Tuning a minibinder against a T9SS type A sorting domain

The target was a T9SS type A sorting domain-containing protein from Profundicola chukchiensis, possibly one domain of it: MIFSIGLANANLPMDDIDLTKVAVVDTKEKVVLYPNPATTTSEIKVISDKSRIVEVSVYSLLGNKLFERAYSGDDKTIQLNVQNYKKGKYLVKIIFSDGTSEVKALIKQ

The starting binder had 66 residues: QPLPFSRRELMAAFISLGEEIAKRSPKGLELIRAAEEFFRKNPEPTAKSLREFVEEVERIVEEENQ

Computed backbone of the complex, before any changes:
């Protein structure tokens, strides 16, 4: 585990870093989206052991929701079929079981 | 109209995209700089301002292919 922090975490004393709390200071992405740009499909891959995806939605840049699906949290990969999307840019929102989320920009070619 | 994303989520999304492109092209770093500048200037982006920013992203990527 590479632990690189250039900023003080307001919730942790500077001298009391506890290894059991490493996830609190870990800013690593929980998923990756590949390929991106995409032509027919792209895959959301969970890269954090603790992350469980419970919802994925895809939006146009205007905020229109084009896709939404709920998941059990057991999937480590999720395929997005983007074949019928117009060429352009999209925002993919991934919601995890702990209530946090990530957003990925998707380029459709 | 307000977007269904926080500013932090949007900024992270475009920085992550730039990091992925940077593995193959110096234009990825240019994209990251453009995203940082855009979100610094636009603390509450609209659909219009985001669309204009994405057009800038497209120009950055296209210039690499020429």
């Amino acid at each position: 585990m590479i632990f690189s922090i250039g900023l003080a975490n307001a919730n942790l004393p500077m001298d009391d870093i506890d290894l059991t709390k490493v996830a609190v200071v870990d800013t690593k992405e929980k998923v990756v989206l590949y390929p991106n740009p995409a032509t027919t499909t792209s895959e959301i891959k969970v890269i954090s052991d603790k992350s469980r995806i419970v919802e994925v939605s895809v939006y146009s840049l205007l905020g229109n929701k084009l896709f939404e699906r709920a998941y059990s949290g057991d999937d480590k990969t999720i395929q997005l079929n983007v074949q019928n999307y117009k060429k352009g840019k999209y925002l993919v929102k991934i919601i995890f079981s702990d209530g946090t989320s990530e957003v990925k920009a998707l380029i459709k070619q | 109209q307000p977007l269904p994303f926080s500013r932090r989520e949007l900024m992270a999304a475009f920085i992550s995209l730039g990091e992925e492109i940077a593995k193959r092209s110096p234009k990825g770093l240019e994209l990251i700089r453009a995203a940082e500048e855009f979100f610094r200037k636009n603390p509450e982006p609209t659909a219009k301002s985001l669309r204009e920013f994405v057009e800038e992203v497209e120009r950055i990527v296209e210039e690499e292919n020429q």

The site was a face of target strands bearing Y59, K89, L91, K93, S101, V103, K104, A105 and I107, bordered by a loop carrying L61, L62 and G63. The binder met it with its N-terminal loop (P4, F5), helix 1 (E9, L10, A13, F14, S16, L17) and helix 3 (V54). All structures and binding changes here were computed, not measured. Every edit was to the binder, and each variant was compared with the working design, the best so far.

With E9→W and R51→V, predicted affinity fell sharply. E9 had hydrogen-bonded to target S101 and lain against V103, while R51, in helix 3, had only grazed target L62. The variant could not be placed reliably, leaving its contacts unknown and the two edits unresolved.

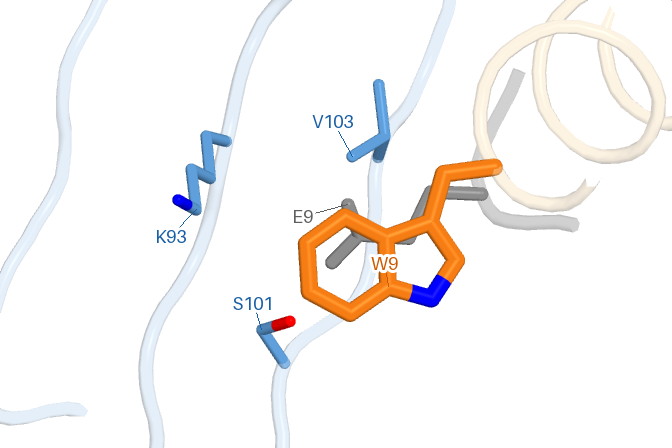
E9→W beside target K93, S101 and V103, with the old side chain gray, the new one orange and target residues blue. Only one of the repeated predictions is pictured each time, with dashes for its possible hydrogen bonds; the text goes by what most predictions agree on, which may be fewer bonds.

The pair L3→D and A47→G was predicted to be neutral. L3, in the N-terminal loop, had brushed target L61, L62 and G63, and A47, in helix 3, had brushed L62. The binder shifted and neither replacement kept a stable contact, suggesting that these light touches contributed little.

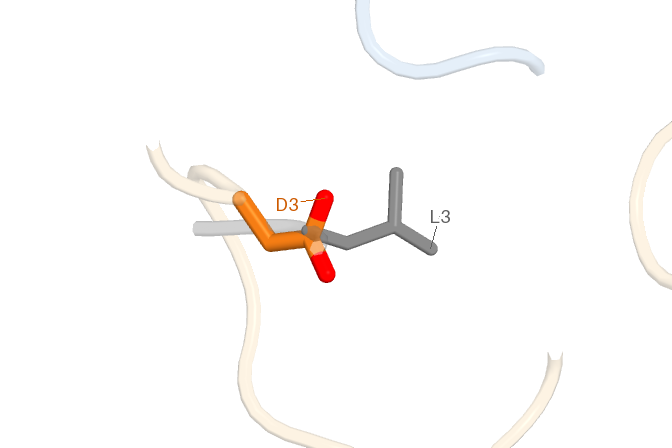
L3→D, with the old binder laid onto the new pose and no target residue near enough to draw.

L17→Q with R24→Q weakened the modelled interaction and left the binding position uncertain. L17 had rested on target A105 and I107, whereas R24, also in helix 1, had no lasting contact. A polar amide on that hydrophobic patch was the likelier cause, though it was not tested alone.

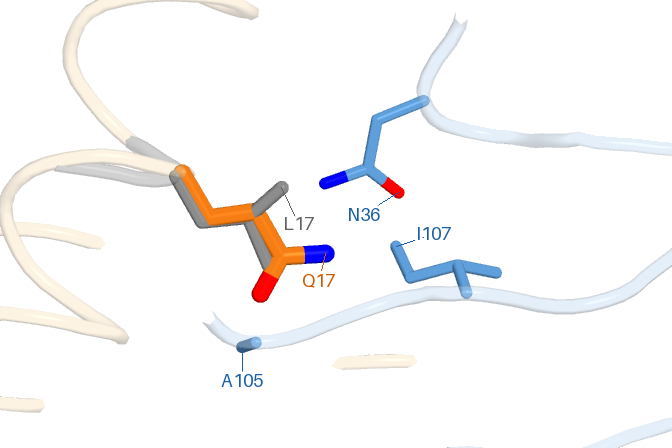
L17→Q laid onto the earlier pose, near target N36, A105 and I107.

Combining L3→F with L31→A left predicted affinity about level. The binder moved, and the new ring only skimmed target L62. Position 31, in helix 2, made no persistent target contact with either side chain.

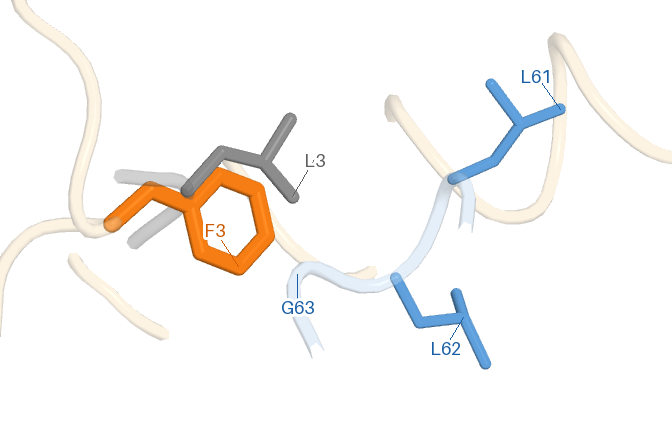
L3→F beside target L61, L62 and G63.

A47→V alone was predicted to be neutral. The larger valine turned a glancing touch on target L62 into real packing, but this extra hydrophobic contact brought no evident reward.

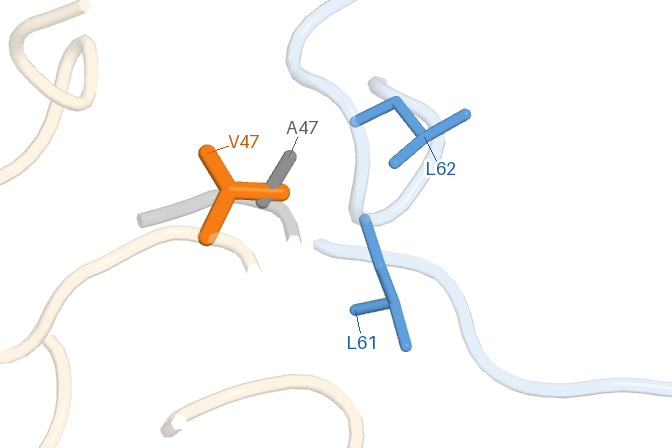
A47→V beside target L61 and L62.

After P4→D and S16→A, predicted binding was essentially unchanged. Position 4 exchanged packing on target Y59 for a backbone hydrogen bond to K93. Position 16 lost its hydrogen bonds to target E29 and K104 and merely brushed A105. As the binder shifted, its L17 reached target K89, so gains may have offset losses.

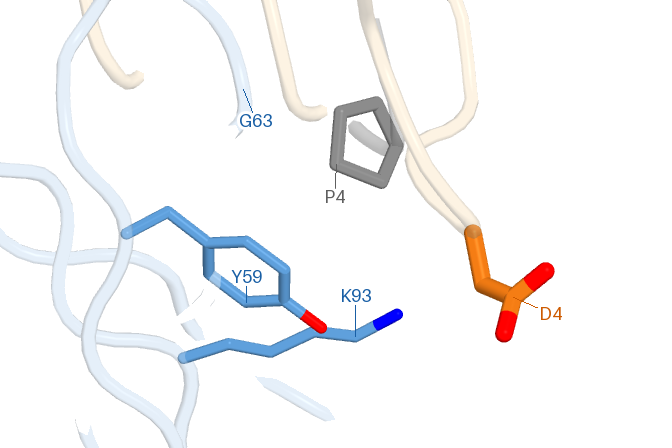
P4→D beside target Y59, G63 and K93.

On its own, E9→I lowered predicted affinity, and no dependable binding position emerged. Isoleucine could in principle cover target V103, but its side chain cannot hydrogen-bond to S101, which suggested that hydrophobicity was not enough at position 9.

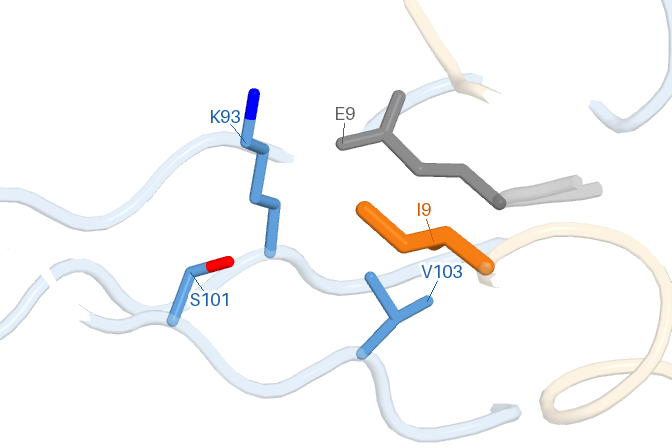
E9→I beside target K93, S101 and V103.

F5→L made little difference to predicted binding. Leucine kept the phenylalanine's contacts with target Y59, L91 and K93 but missed V103, while a shift brought binder L17 against target K89. A smaller hydrophobic group evidently could serve here.

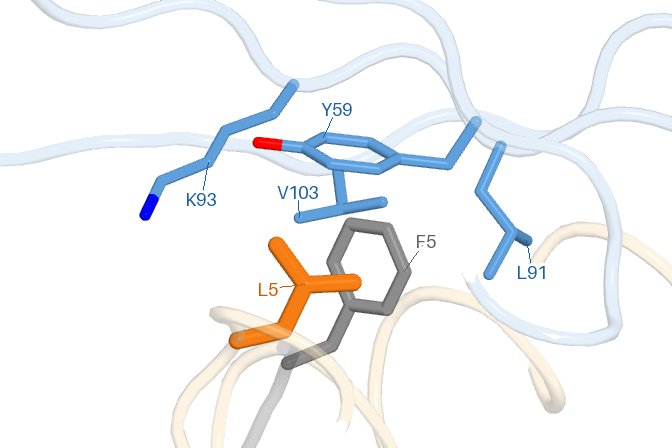
F5→L among target Y59, L91, K93 and V103.

With S16→Q and S49→V, the modelled interaction became much stronger. In place of serine's hydrogen bonds to target E29 and K104, the longer glutamine packed against K104 and A105 and hydrogen-bonded to the A105 backbone. The binder shifted, and its L17 gained target K89. Position 49, in helix 3, had no regular target contact before or after, making glutamine the more plausible contributor, although the edits came together. This variant became the working design.

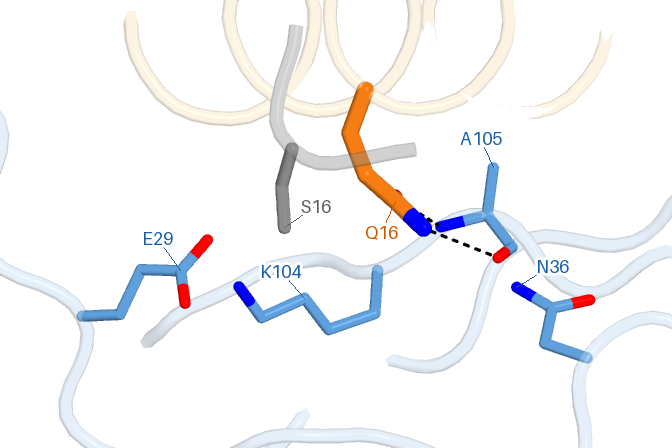
S16→Q near target E29, N36, K104 and A105.

F5→W together with E9→Q was predicted to be strongly deleterious. Tryptophan kept target Y59 and L91 and reached G63, but lost K93 and V103. Q9 retained the glutamate's contacts and added a hydrogen bond to the S101 backbone. The binder moved, however, and despite some new packing elsewhere, its Q16 lost hold of target K104 and A105. Either the bulkier ring or the missing charge could have been responsible.

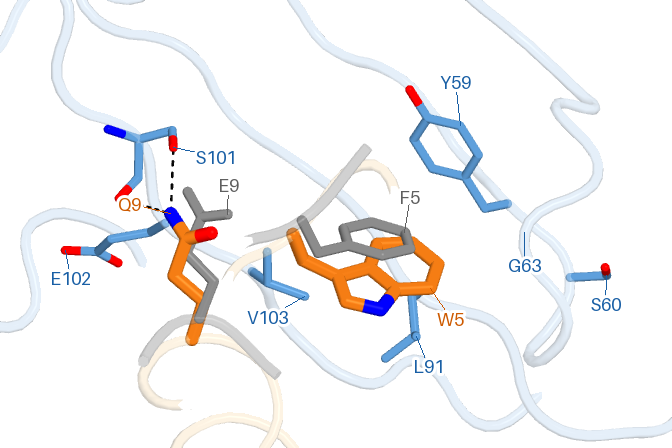
F5→W and E9→Q with target Y59, G63, L91, S101 and V103 among the surrounding residues.

Q16→A alone made predicted binding much weaker. Alanine kept neither the packing on target K104 and A105 nor the backbone hydrogen bond. This isolated the value of glutamine in the working design, and fitted the earlier neutral variant carrying S16→A, which had no such glutamine to lose.

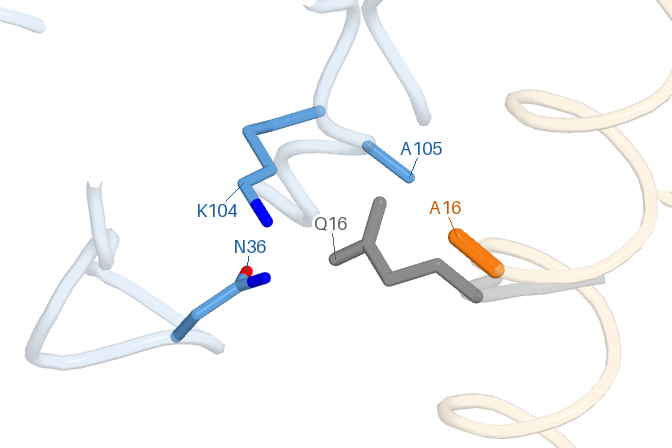
Q16→A beside target N36, K104 and A105.

Predicted affinity dropped steeply with E9→M and V54→M, and the model could not settle on a placement. Methionine removed the carboxylate that had bonded to target S101, and at position 54 it replaced a compact valine seated on target L61 and L62. Lost polarity or crowding could each have mattered.

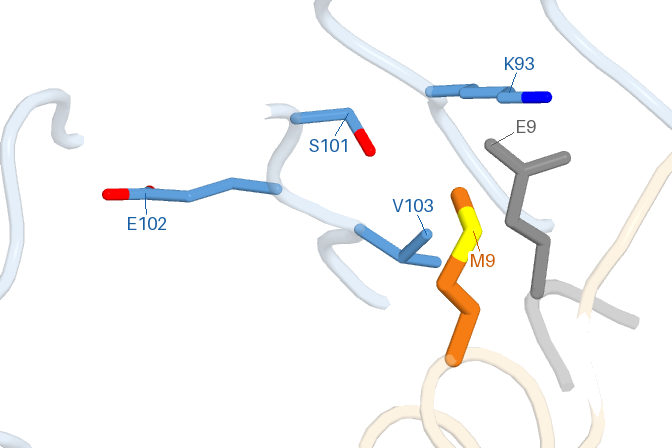
E9→M near target K93, S101, E102 and V103.

L3→F, this time alone, raised predicted affinity. L3 had no stable contact in the working design, whereas phenylalanine lightly touched target L61, L62 and G63. Binder E9 also gained a salt bridge to target K93, so the benefit may have been partly indirect. The earlier neutral result had included L31→A and lacked Q16 and V49, so context apparently mattered. F3 was carried forward into the working design.

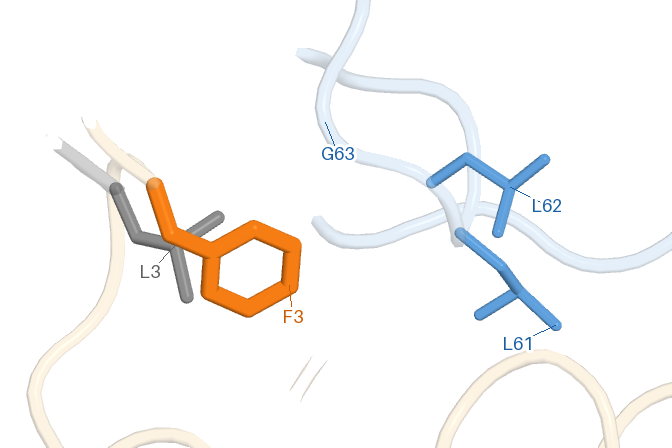
L3→F next to target L61, L62 and G63.

For L10→Y with L17→V, predicted affinity was far lower. L10 had grazed target L91, and tyrosine grazed L61 instead. The shorter V17 kept target K89 but lost A105 and I107, again pointing to that hydrophobic patch. The binder also shifted, moving its A13 from target V103 to L91, and neither edit could be singled out.

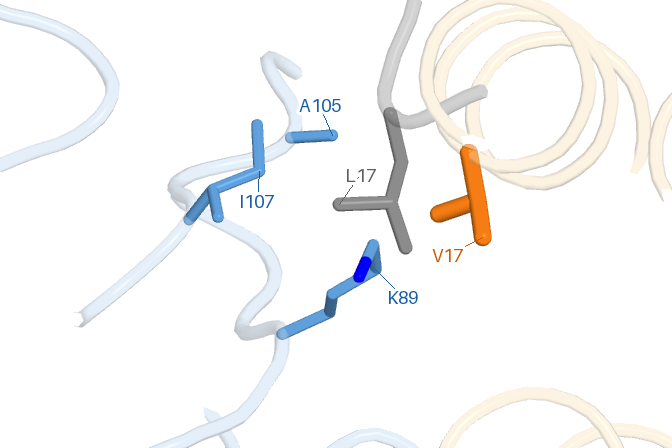
L17→V beside target K89, A105 and I107.

L10→W plus Q16→A greatly weakened the modelled interaction. Tryptophan only brushed target L61 and L91, while alanine kept K104 but lost A105. Some packing appeared elsewhere, but binder F5 and E9 left target V103, and P4 lost a backbone hydrogen bond to K93. Since Q16→A had been costly alone, tryptophan's share was unclear.

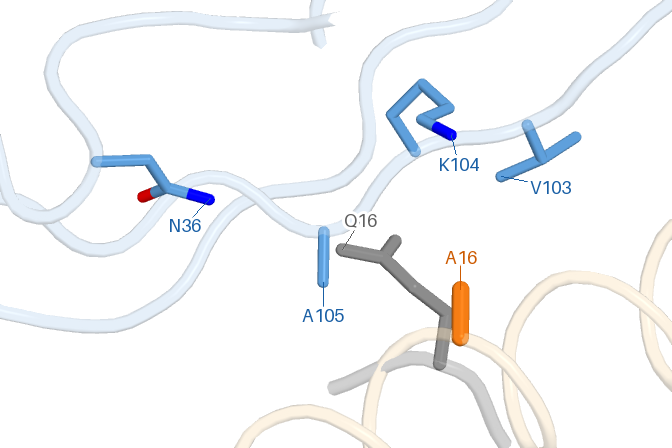
Q16→A near target N36, V103, K104 and A105.

Pairing L10→W with L31→A also gave much weaker predicted binding. Tryptophan now packed on target L61 and L91, binder A13 gained L91, and position 31 still made no lasting contact. The contacts did not explain the loss. Strain from the large ring or poorer internal packing without L31 were both possible.

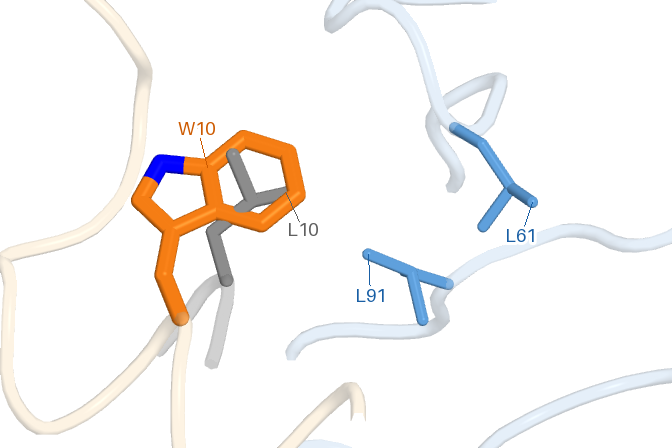
L10→W beside target L61 and L91.

The best design overall carried L3→F, S16→Q and S49→V. Its interface was confidently modelled, and its predicted binding was much stronger than at the start: QPFPFSRRELMAAFIQLGEEIAKRSPKGLELIRAAEEFFRKNPEPTAKVLREFVEEVERIVEEENQ

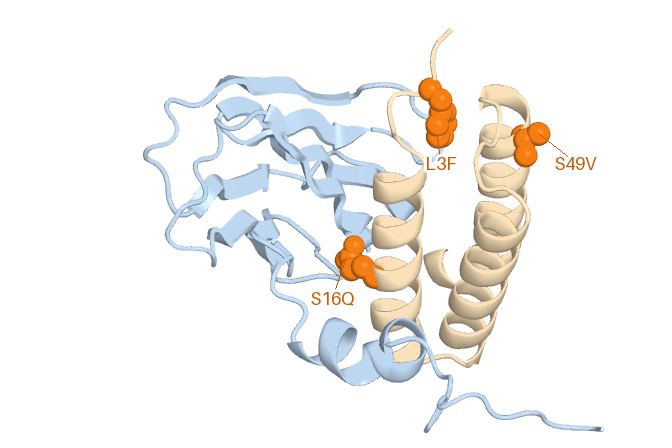
The final complex, with the target pale blue, the binder pale orange and the changed side chains as orange spheres.

For this target, the predictions favor a binder that covers the hydrophobic strand face and anchors itself with well-placed polar groups. Position 16 favors glutamine, which reaches across target K104 to the A105 backbone. Position 9 favors glutamate, which engages target K93, S101 and V103. Leucine at 17 spans target K89, A105 and I107, and phenylalanine at 5 sits among Y59, L91, K93 and V103, where leucine was also tolerated in the starting design. Phenylalanine at 3 helps once Q16 and V49 are present. Binder P4 on target Y59, A13 on V103, and helix 3 residues V54, E58, V61 and N65 along target L61, L62 and K89 complete the interface.

The predictions disfavor alanine in place of Q16 and hydrophobic replacements for E9. On evidence from paired edits only, they also argue against tryptophan at 5, large aromatics at 10, and a shorter or polar side chain at 17.